Side chains at a nanobody interface with a DUF2635 protein

The target is a DUF2635 domain-containing protein from Enterobacteriaceae.

Target sequence: MNKMKVKAAPGMKFPMEDNARKYITTEAVIVENTAYYRRAVQDGDLILVAEEPETAEQDTGPEKAKVKKEKQVGSDE

Starting nanobody, numbered sequentially along the chain: QWQLVESGGGLVQAGGSLRLSCTASGFTSPILGMGWYRQTAGNEREWVAFIKRNGVAEYADSVKGRFTISRDNAKNTVYLQMNSLKPEDTAVYYCAALVYIPGSSWGKNEEYWGQGTPVTVSS

Structure prediction before any mutation:
């Protein structure tokens, strides 16, 4: 997949690769899956909302339930 | 297994101070940043503060100048110093950790949450 959906980390704004005067903020946007944006995800400047916009079952679905029960599952993590 | 352990909540009078702590342990992937959210009954969680592992901190407008977030990288611990507390700061405060999850082609990141520590500010 050539695209990914990202939003900025809390309280932050992150400049777009093709126009540094535009920023990614609290709203998720779809961007090209480039090294620029992947580094931002790895560094914690962007939060990946969806790894692939369309093809995989996105983990961003019913996130509220997953967040609330993260500890109760006793996962191997 | 991973854990986020919050402490420091309690009852305090308006104008008072509290210091919250959250220690992360058992994470096998890098923690990119840590922060605090708060929630009152019947409302969605509200972001309060976030600090990246490089020390850059951001705050919600409602707490700027009153709250300070800091971290001890060696202990994977984040602190929230809450000064000049107001009754509207009454909430359950949740620690959150933003964690990078490596993938086969590229990784992703996810937020992990603590159980919450209640703070009550009486007038």
């Amino acid at each position: 997949m050539n695209k990914m959906k990202v939003k900025a980390a809390p309280g932050m704004k992150f400049p777009m690769e093709d126009n540094a005067r535009k920023y990614i903020t609290t709203e998720a946007v779809i961007v090209e899956n480039t090294a620029y944006y992947r580094r931002a995800v790895q560094d914690g400047d962007l939060i990946l909302v969806a790894e692939e916009p369309e093809t995989a079952e996105q983990d961003t679905g019913p996130e509220k339930a997953k967040v609330k029960k993260e500890k109760q599952v006793g996962s191997d993590e | 297994q991973w854990q986020l352990v919050e402490s420091g909540g309690g009852l305090v009078q308006a104008g008072g101070s509290l210091r919250l702590s959250c220690t992360a342990s058992g994470f096998t992937s890098p923690i990119l940043g840590m922060g605090w959210y708060r929630q009152t009954a019947g409302n969605e969680r509200e972001w309060v503060a976030f600090i990246k592992r490089n020390g850059v901190a951001e705050y919600a407008d409602s707490v700027k100048g009153r709250f300070t977030i800091s971290r001890d990288n060696a202990k994977n611990t984040v602190y929230l110093q809450m000064n000049s507390l107001k009754p509207e700061d009454t909430a359950v405060y949740y620690c959150a950790a933003l964690v990078y999850i490596p993938g086969s082609s590229w990784g992703k990141n996810e937020e992990y949450w603590g159980q919450g520590t209640p703070v009550t500010v009486s007038s």

All structures and outcomes here are computed predictions, and none has been tested by experiment.

The first variant carries Y100H in the binder's CDR3, where the tyrosine rests against target Q42. It ranks far worse than the starting design, which remains the incumbent. The variant cannot be placed reliably on the target, so its contacts are unknown; perhaps the shorter, polar histidine covers Q42 less well.

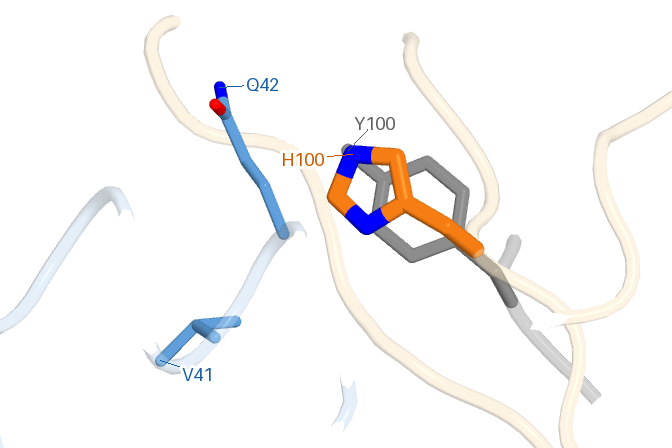
Y100H beside target V41 and Q42, with the old side chain in gray, the new one in orange and target residues in blue. Only one of the repeated predictions is pictured each time, with dashes for its possible hydrogen bonds; the text counts only contacts that most of the models share.

The next variant combines S29F, E58Y and N109Y. In the binder, S29 of CDR1 has no stable partner, E58 of CDR2 lies against target G11 and M12, and N109 of CDR3 hydrogen-bonds to the backbone of target V41, L46 and L48 while touching V41 and I47. Predicted binding is far weaker. No dependable pose emerges, and this variant alone cannot tell us which substitution is responsible.

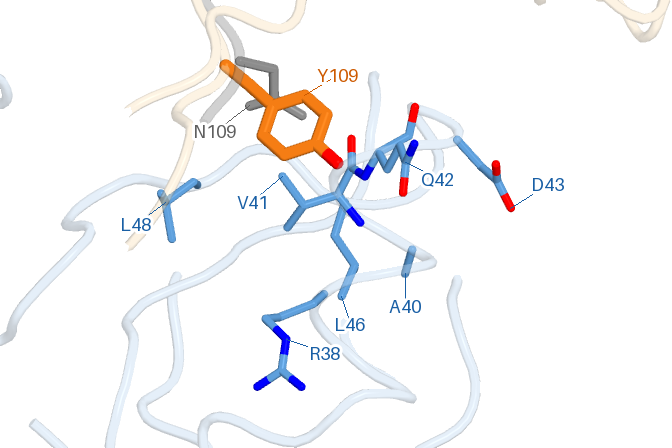
N109Y, overlaid on the earlier design's pose, near target R38, V41, Q42, L46 and L48.

N109M exchanges that hydrogen-bonding amide for a flexible, nonpolar side chain. The design ranks far worse and has no clear position on the target. An asparagine amide can both donate and accept hydrogen bonds, so methionine probably leaves the target's backbone groups without a suitable partner.

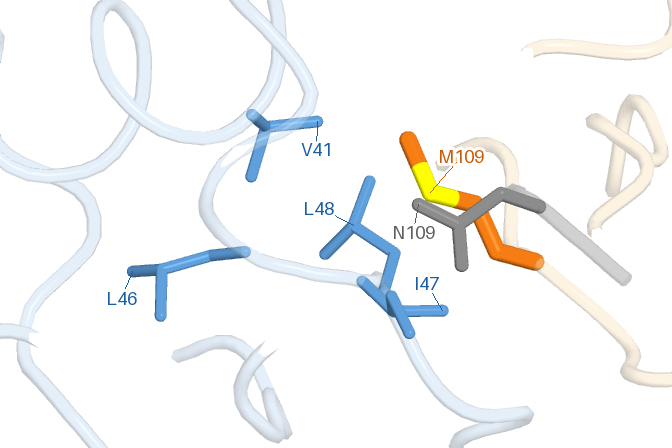
N109M with target V41, L46, I47 and L48.

E58D keeps the negative charge next to target G11 and M12 but shortens the side chain by one methylene. This variant is predicted to bind more weakly. Its placement is uncertain, though a plausible explanation is that aspartate offers less nonpolar surface to those two residues.

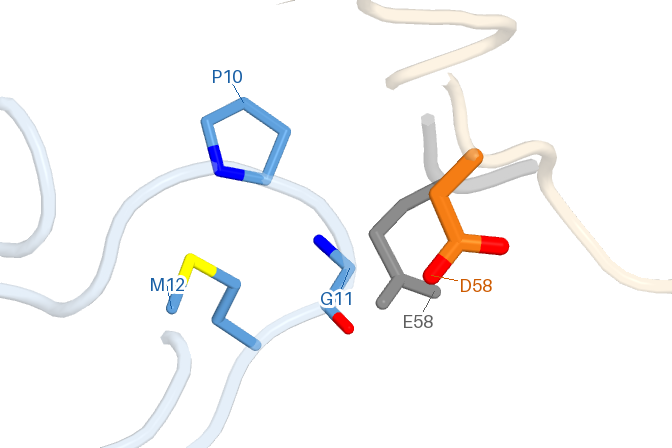
E58D beside target P10, G11 and M12.

Now N109Y is made alone, putting an aromatic ring where the amide meets the backbone of target V41, L46 and L48. It ranks far worse, with no trustworthy pose. Tyrosine is likely too large to occupy the asparagine's place. This substitution would be enough to account for the earlier triple's loss, although that does not show the other two to be harmless.

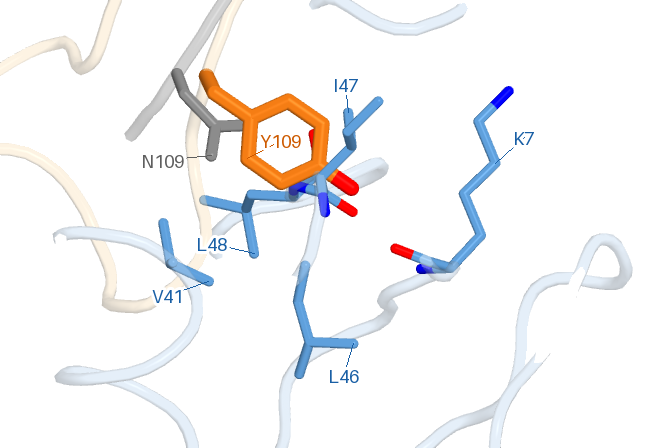
N109Y, overlaid on the earlier design's pose, with target K7, V41, L46, I47 and L48.

In CDR1, L32Q replaces a leucine that sits against target Q42 and G44, where a helix gives way to a loop. The prediction is weaker binding. The complex is not modelled with confidence, but the result suggests that this helix end is better covered by a nonpolar side chain than by an amide that must shed water.

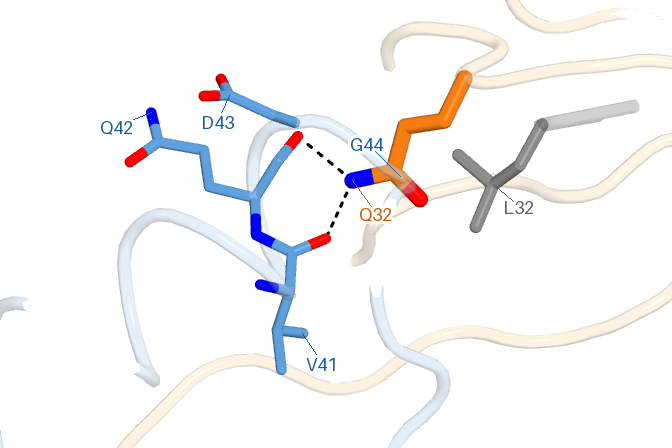
L32Q next to target V41, Q42, D43 and G44.

Y100R trades the ring lying on target Q42 for a long, positively charged side chain. The variant ranks far better and becomes the incumbent. R100 hydrogen-bonds to the backbone of Q42, and the binder shifts: its W106 reaches target V41, and its K108 meets target E51 in a salt bridge. Contacts from binder L32 to target Q42 and from binder N109 to target I47 are lost. Carbonyls near a helix's C-terminal end often lack partners, so arginine may suit this spot, though the gain could also come from the new pose.

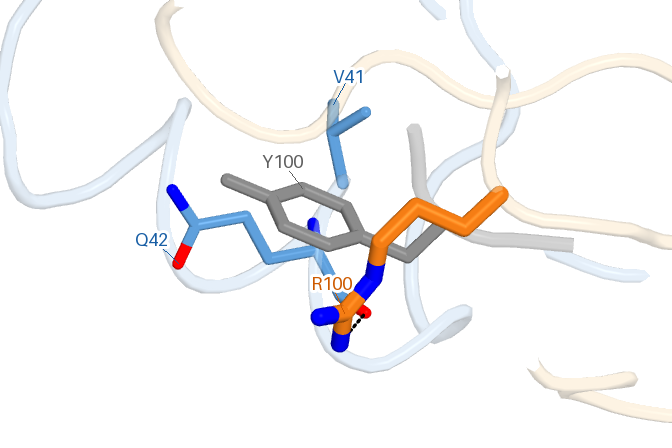
Y100R with target V41 and Q42.

On this background, E58T puts a short, neutral, branched residue in place of the glutamate next to target G11 and M12. It is predicted to bind far more weakly. T58 keeps both contacts and adds a hydrogen bond to the backbone of target P10, but the binder moves. Its R100 now touches target Q42 without the hydrogen bond, while its W106 and K108 stop packing against target V41 and E51, respectively. The local gain appears to be outweighed by losses in CDR3.

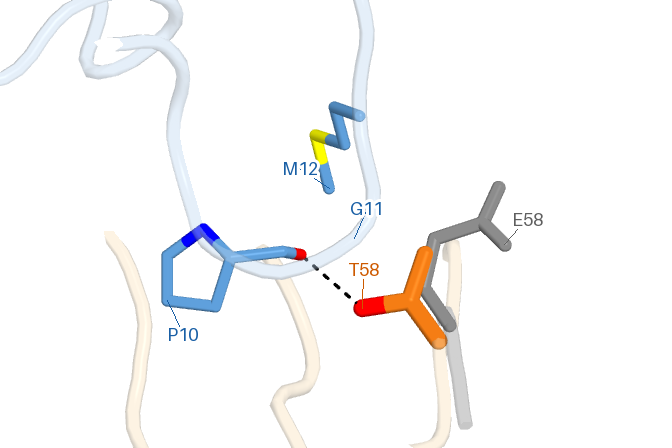
E58T beside target P10, G11 and M12.

E58T is then combined with R100L and E111F. In the incumbent, E58 touches target G11 and M12, R100 bonds to the backbone of target Q42, and E111 in CDR3 only grazes target I47. The combination ranks better, and all three substitutions are carried forward. T58 makes the same contacts as in the previous variant, L100 lies against Q42, and F111 spans target P10 and I47. As the pose adjusts, binder W106, K108 and W113 lose their packing against target V41, E51 and Q72, respectively.

Since E58T alone is costly, the benefit presumably depends on one or both of its companions. Phenylalanine is a natural match for proline and isoleucine, but its contribution cannot be separated from that of the leucine.

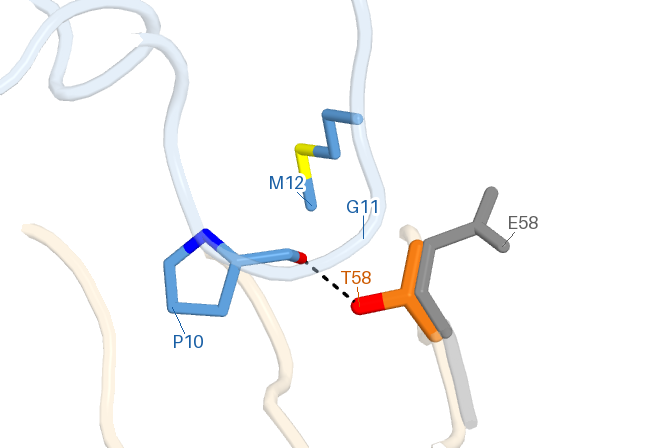
E58T in the triple variant, with target P10, G11 and M12.

Another triple consists of G33L, T58R and K108G. Binder G33 in CDR1 has no consistent contact, T58 engages the target loop from P10 to M12, and K108 leans on target L48. Together they rank worse than the incumbent. L33 merely brushes target A9 and G44, and G108 scarcely reaches target V41 and L48. R58 still touches M12 but bonds to the backbone of G11 instead of P10, and in the shifted pose binder F111 leaves P10. Thinner packing may explain the decline, which cannot be assigned to one substitution.

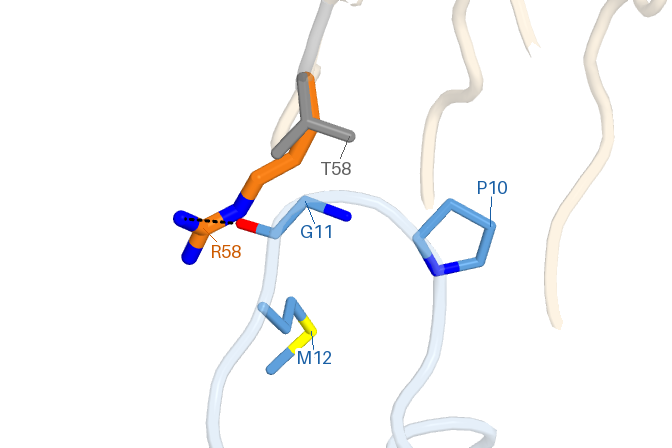
T58R near target P10, G11 and M12, with the old binder overlaid on the new pose.

F50Y adds a hydroxyl to the CDR2 ring that rests on target P10. The ranking is essentially unchanged, and the incumbent keeps F50. The pose shifts and Y50 touches target M12 as well as P10, so there seems to be room for the hydroxyl but little reward for it.

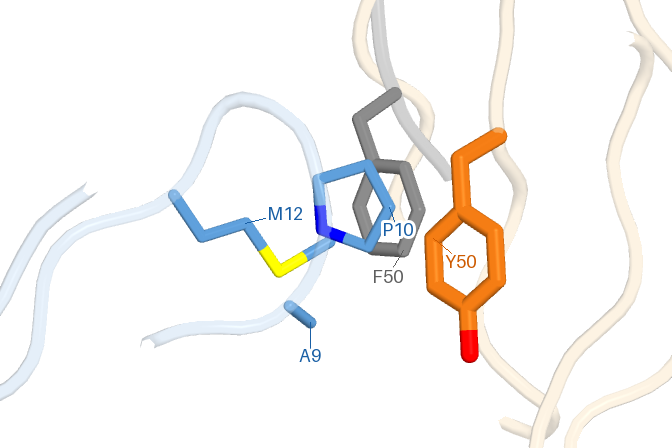
F50Y with target A9, P10 and M12.

F50I replaces the same ring on target P10 with a smaller, branched aliphatic group. Weaker binding is predicted. I50 still touches P10, so the contacts alone do not explain the drop. Aromatic faces stack favorably on proline rings, which could be why phenylalanine and tyrosine both do better.

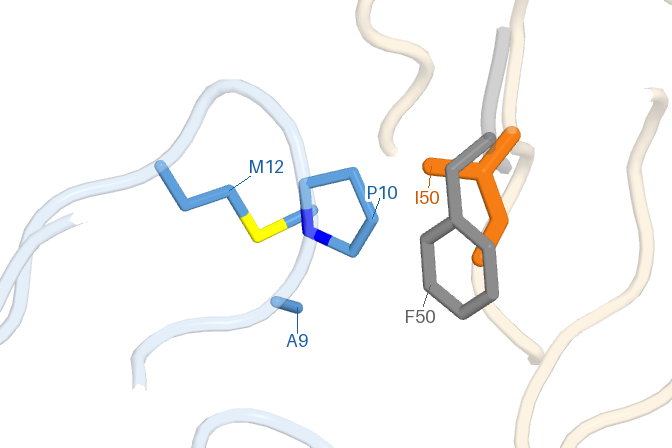
F50I with target A9, P10 and M12.

N109Q lengthens by one methylene the side chain that bonds to the backbone of target V41, L46 and L48. The variant ranks far worse. Q109 bonds to the same residues and still touches V41, but the binder is displaced, its L32 losing target D43 and its F111 losing target P10. The longer side chain may keep its hydrogen bonds only at the expense of the fit around it.

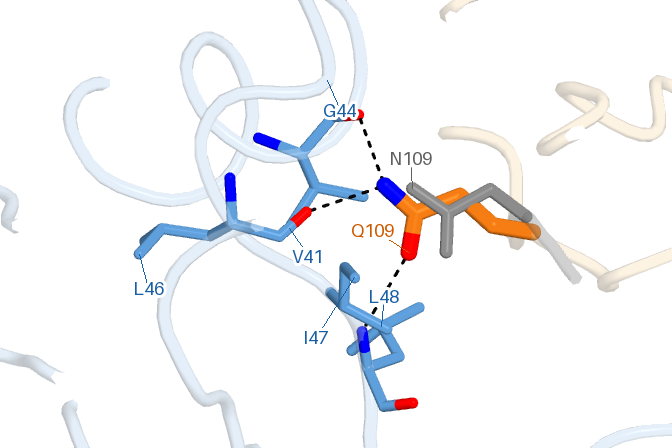
N109Q among target V41, G44, L46, I47 and L48, with the old binder overlaid on the new pose.

N109Y is tried on the present incumbent, whose asparagine has those same backbone partners. Binding is again predicted to be far weaker, and no reliable complex forms. The substitutions adopted elsewhere apparently do nothing to accommodate a ring here.

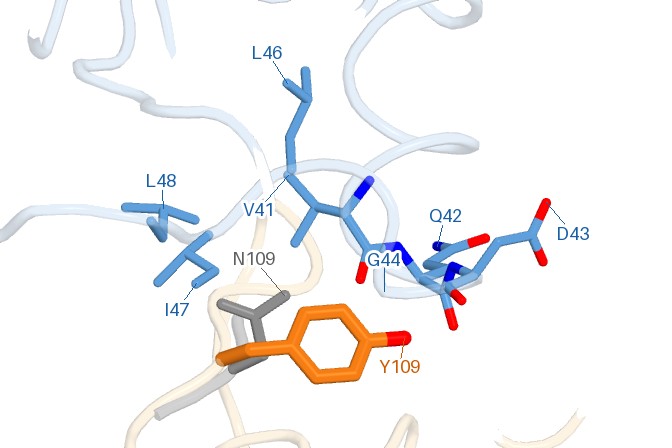
N109Y, overlaid on the earlier design's pose, near target V41 to G44 and L46 to L48.

With N109S, a small hydroxyl side chain takes the amide's place facing the target backbone. This design ranks far below the incumbent. S109 makes only glancing contact with target L46, I47 and L48, the hydrogen bonds are gone, and binder L32 loses target D43. Serine is polar but probably too short to bridge the target's helix and strand.

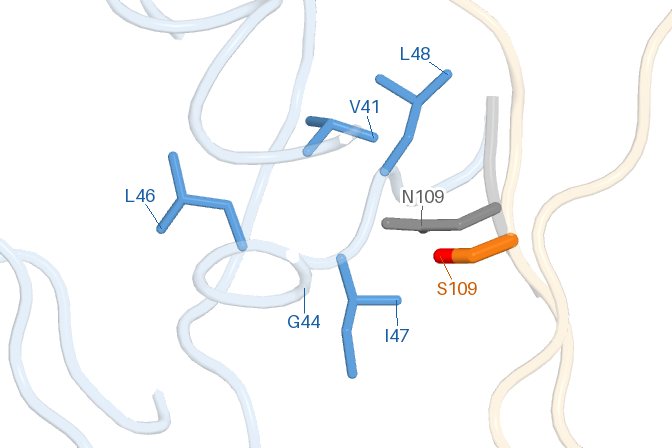
N109S with target V41, G44, L46, I47 and L48.

R53S, K108A and F111L are introduced together. Binder R53 in CDR2 has no lasting contact, K108 touches target L48, and F111 covers target P10 and I47. Predicted binding stays about the same, so the incumbent stands. S53 also finds no stable partner, A108 only skims target V41 and L48, and L111 hardly meets I47, while a shift brings binder W106 onto V41. That contact may offset the losses. In this combination, at least, neither K108 nor F111 is indispensable.

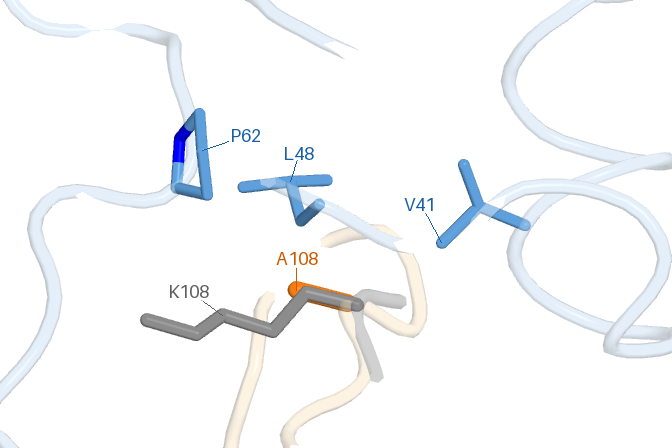
K108A near target V41, L48 and P62, with the old binder overlaid on the new pose.

The next variant joins F50Y, R53Q and N109W, altering the ring on target P10, an arginine without a regular partner, and the amide bonded to the target backbone. It ranks far worse, and its pose is unresolved. F50Y alone is neutral and R53 has been replaced in a neutral combination, so the bulky tryptophan is the likeliest cause, although it is not tested alone.

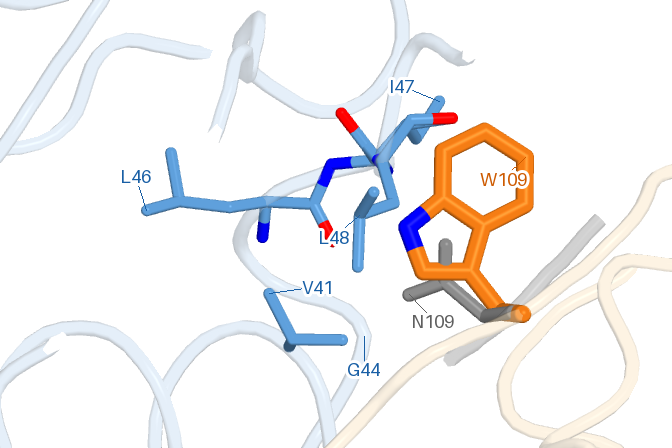
N109W, overlaid on the earlier design's pose, with target V41, G44, L46, I47 and L48.

V99A trims a CDR3 residue that makes no persistent contact with the target. The variant is predicted to bind more tightly and takes over as the incumbent. A99 has no stable contact either, but the pose changes and binder W106 settles against target V41. The effect is presumably indirect, with the smaller residue letting the loop sit more favorably.

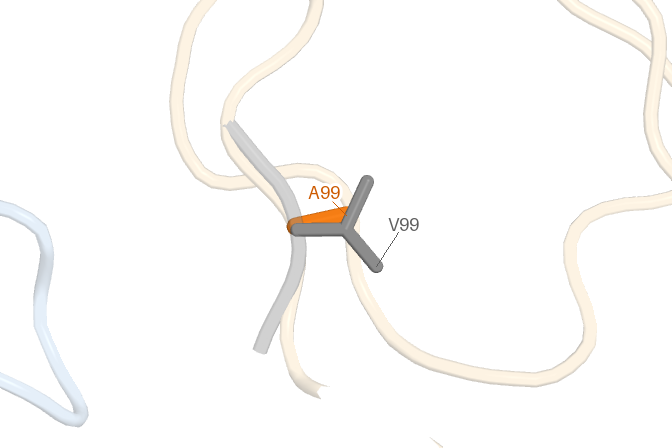
V99A, with the old binder overlaid on the new pose and no target residue close enough to be drawn.

N109R places a long, charged side chain where asparagine bonds to the backbone of target V41, L46 and L48. It ranks far worse and yields no convincing pose. Arginine is a good hydrogen-bond donor, but it is probably much too long for this site, and it cannot accept hydrogen bonds as an amide does.

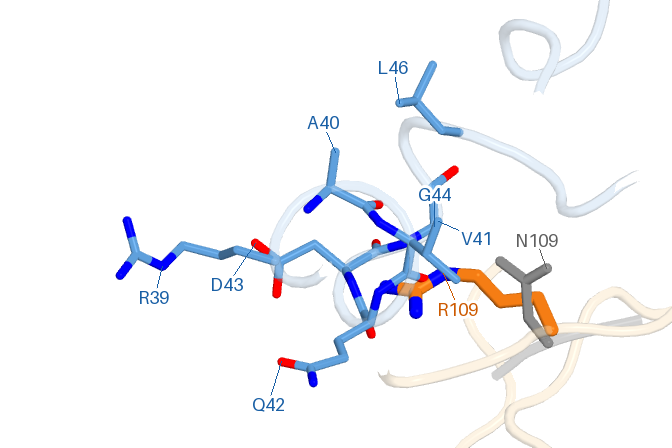
N109R, overlaid on the earlier design's pose, near target R39 to G44 and L46.

The best design overall carries E58T, V99A, Y100L and E111F relative to the start. It ranks far better than the starting nanobody, and its interface is predicted with confidence.

Final sequence: QWQLVESGGGLVQAGGSLRLSCTASGFTSPILGMGWYRQTAGNEREWVAFIKRNGVATYADSVKGRFTISRDNAKNTVYLQMNSLKPEDTAVYYCAALALIPGSSWGKNEFYWGQGTPVTVSS

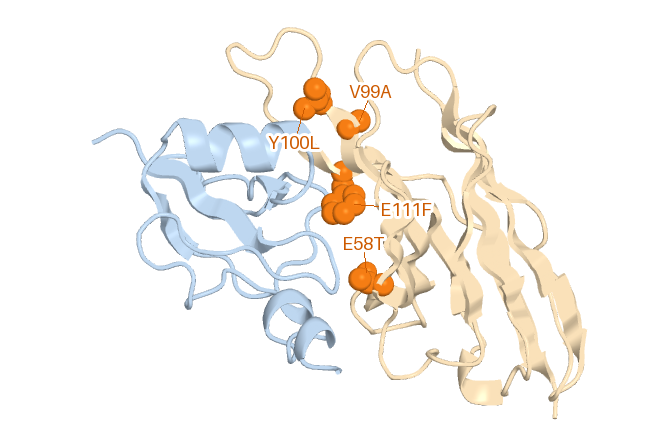
The whole final complex, with the target in pale blue, the binder in pale orange and the side chains that differ from the start as orange spheres.

What the predictions favor most clearly is asparagine at binder position 109, bonded to the backbone of target V41, L46 and L48. Both its amide and its length appear to matter, since every replacement tried, even glutamine, ranks far worse. Around it, the favored design is largely nonpolar. Binder L32 covers target Q42 to G44, L98 touches target G44 and I47, and W106 lies against target M4, R38, V41 and L48, with a backbone hydrogen bond to Q42. L98 and W106 are never varied, so their importance is inferred from contacts. Facing Q42, binder position 100 does well with arginine, or with leucine alongside T58 and F111, and neighboring position 99 favors alanine over valine.

At the target loop from P10 to M12, the predictions favor an aromatic ring at binder position 50. The binder's framework W47 also covers P10 and G11, and its K52 touches M12 and forms a salt bridge with target D45, though neither is tested by substitution. Binder T58 and F111 are supported only as part of a combination. The changes to avoid are any replacement of N109, histidine at 100, glutamine at 32, isoleucine at 50, and shortening E58 to aspartate or threonine on its own.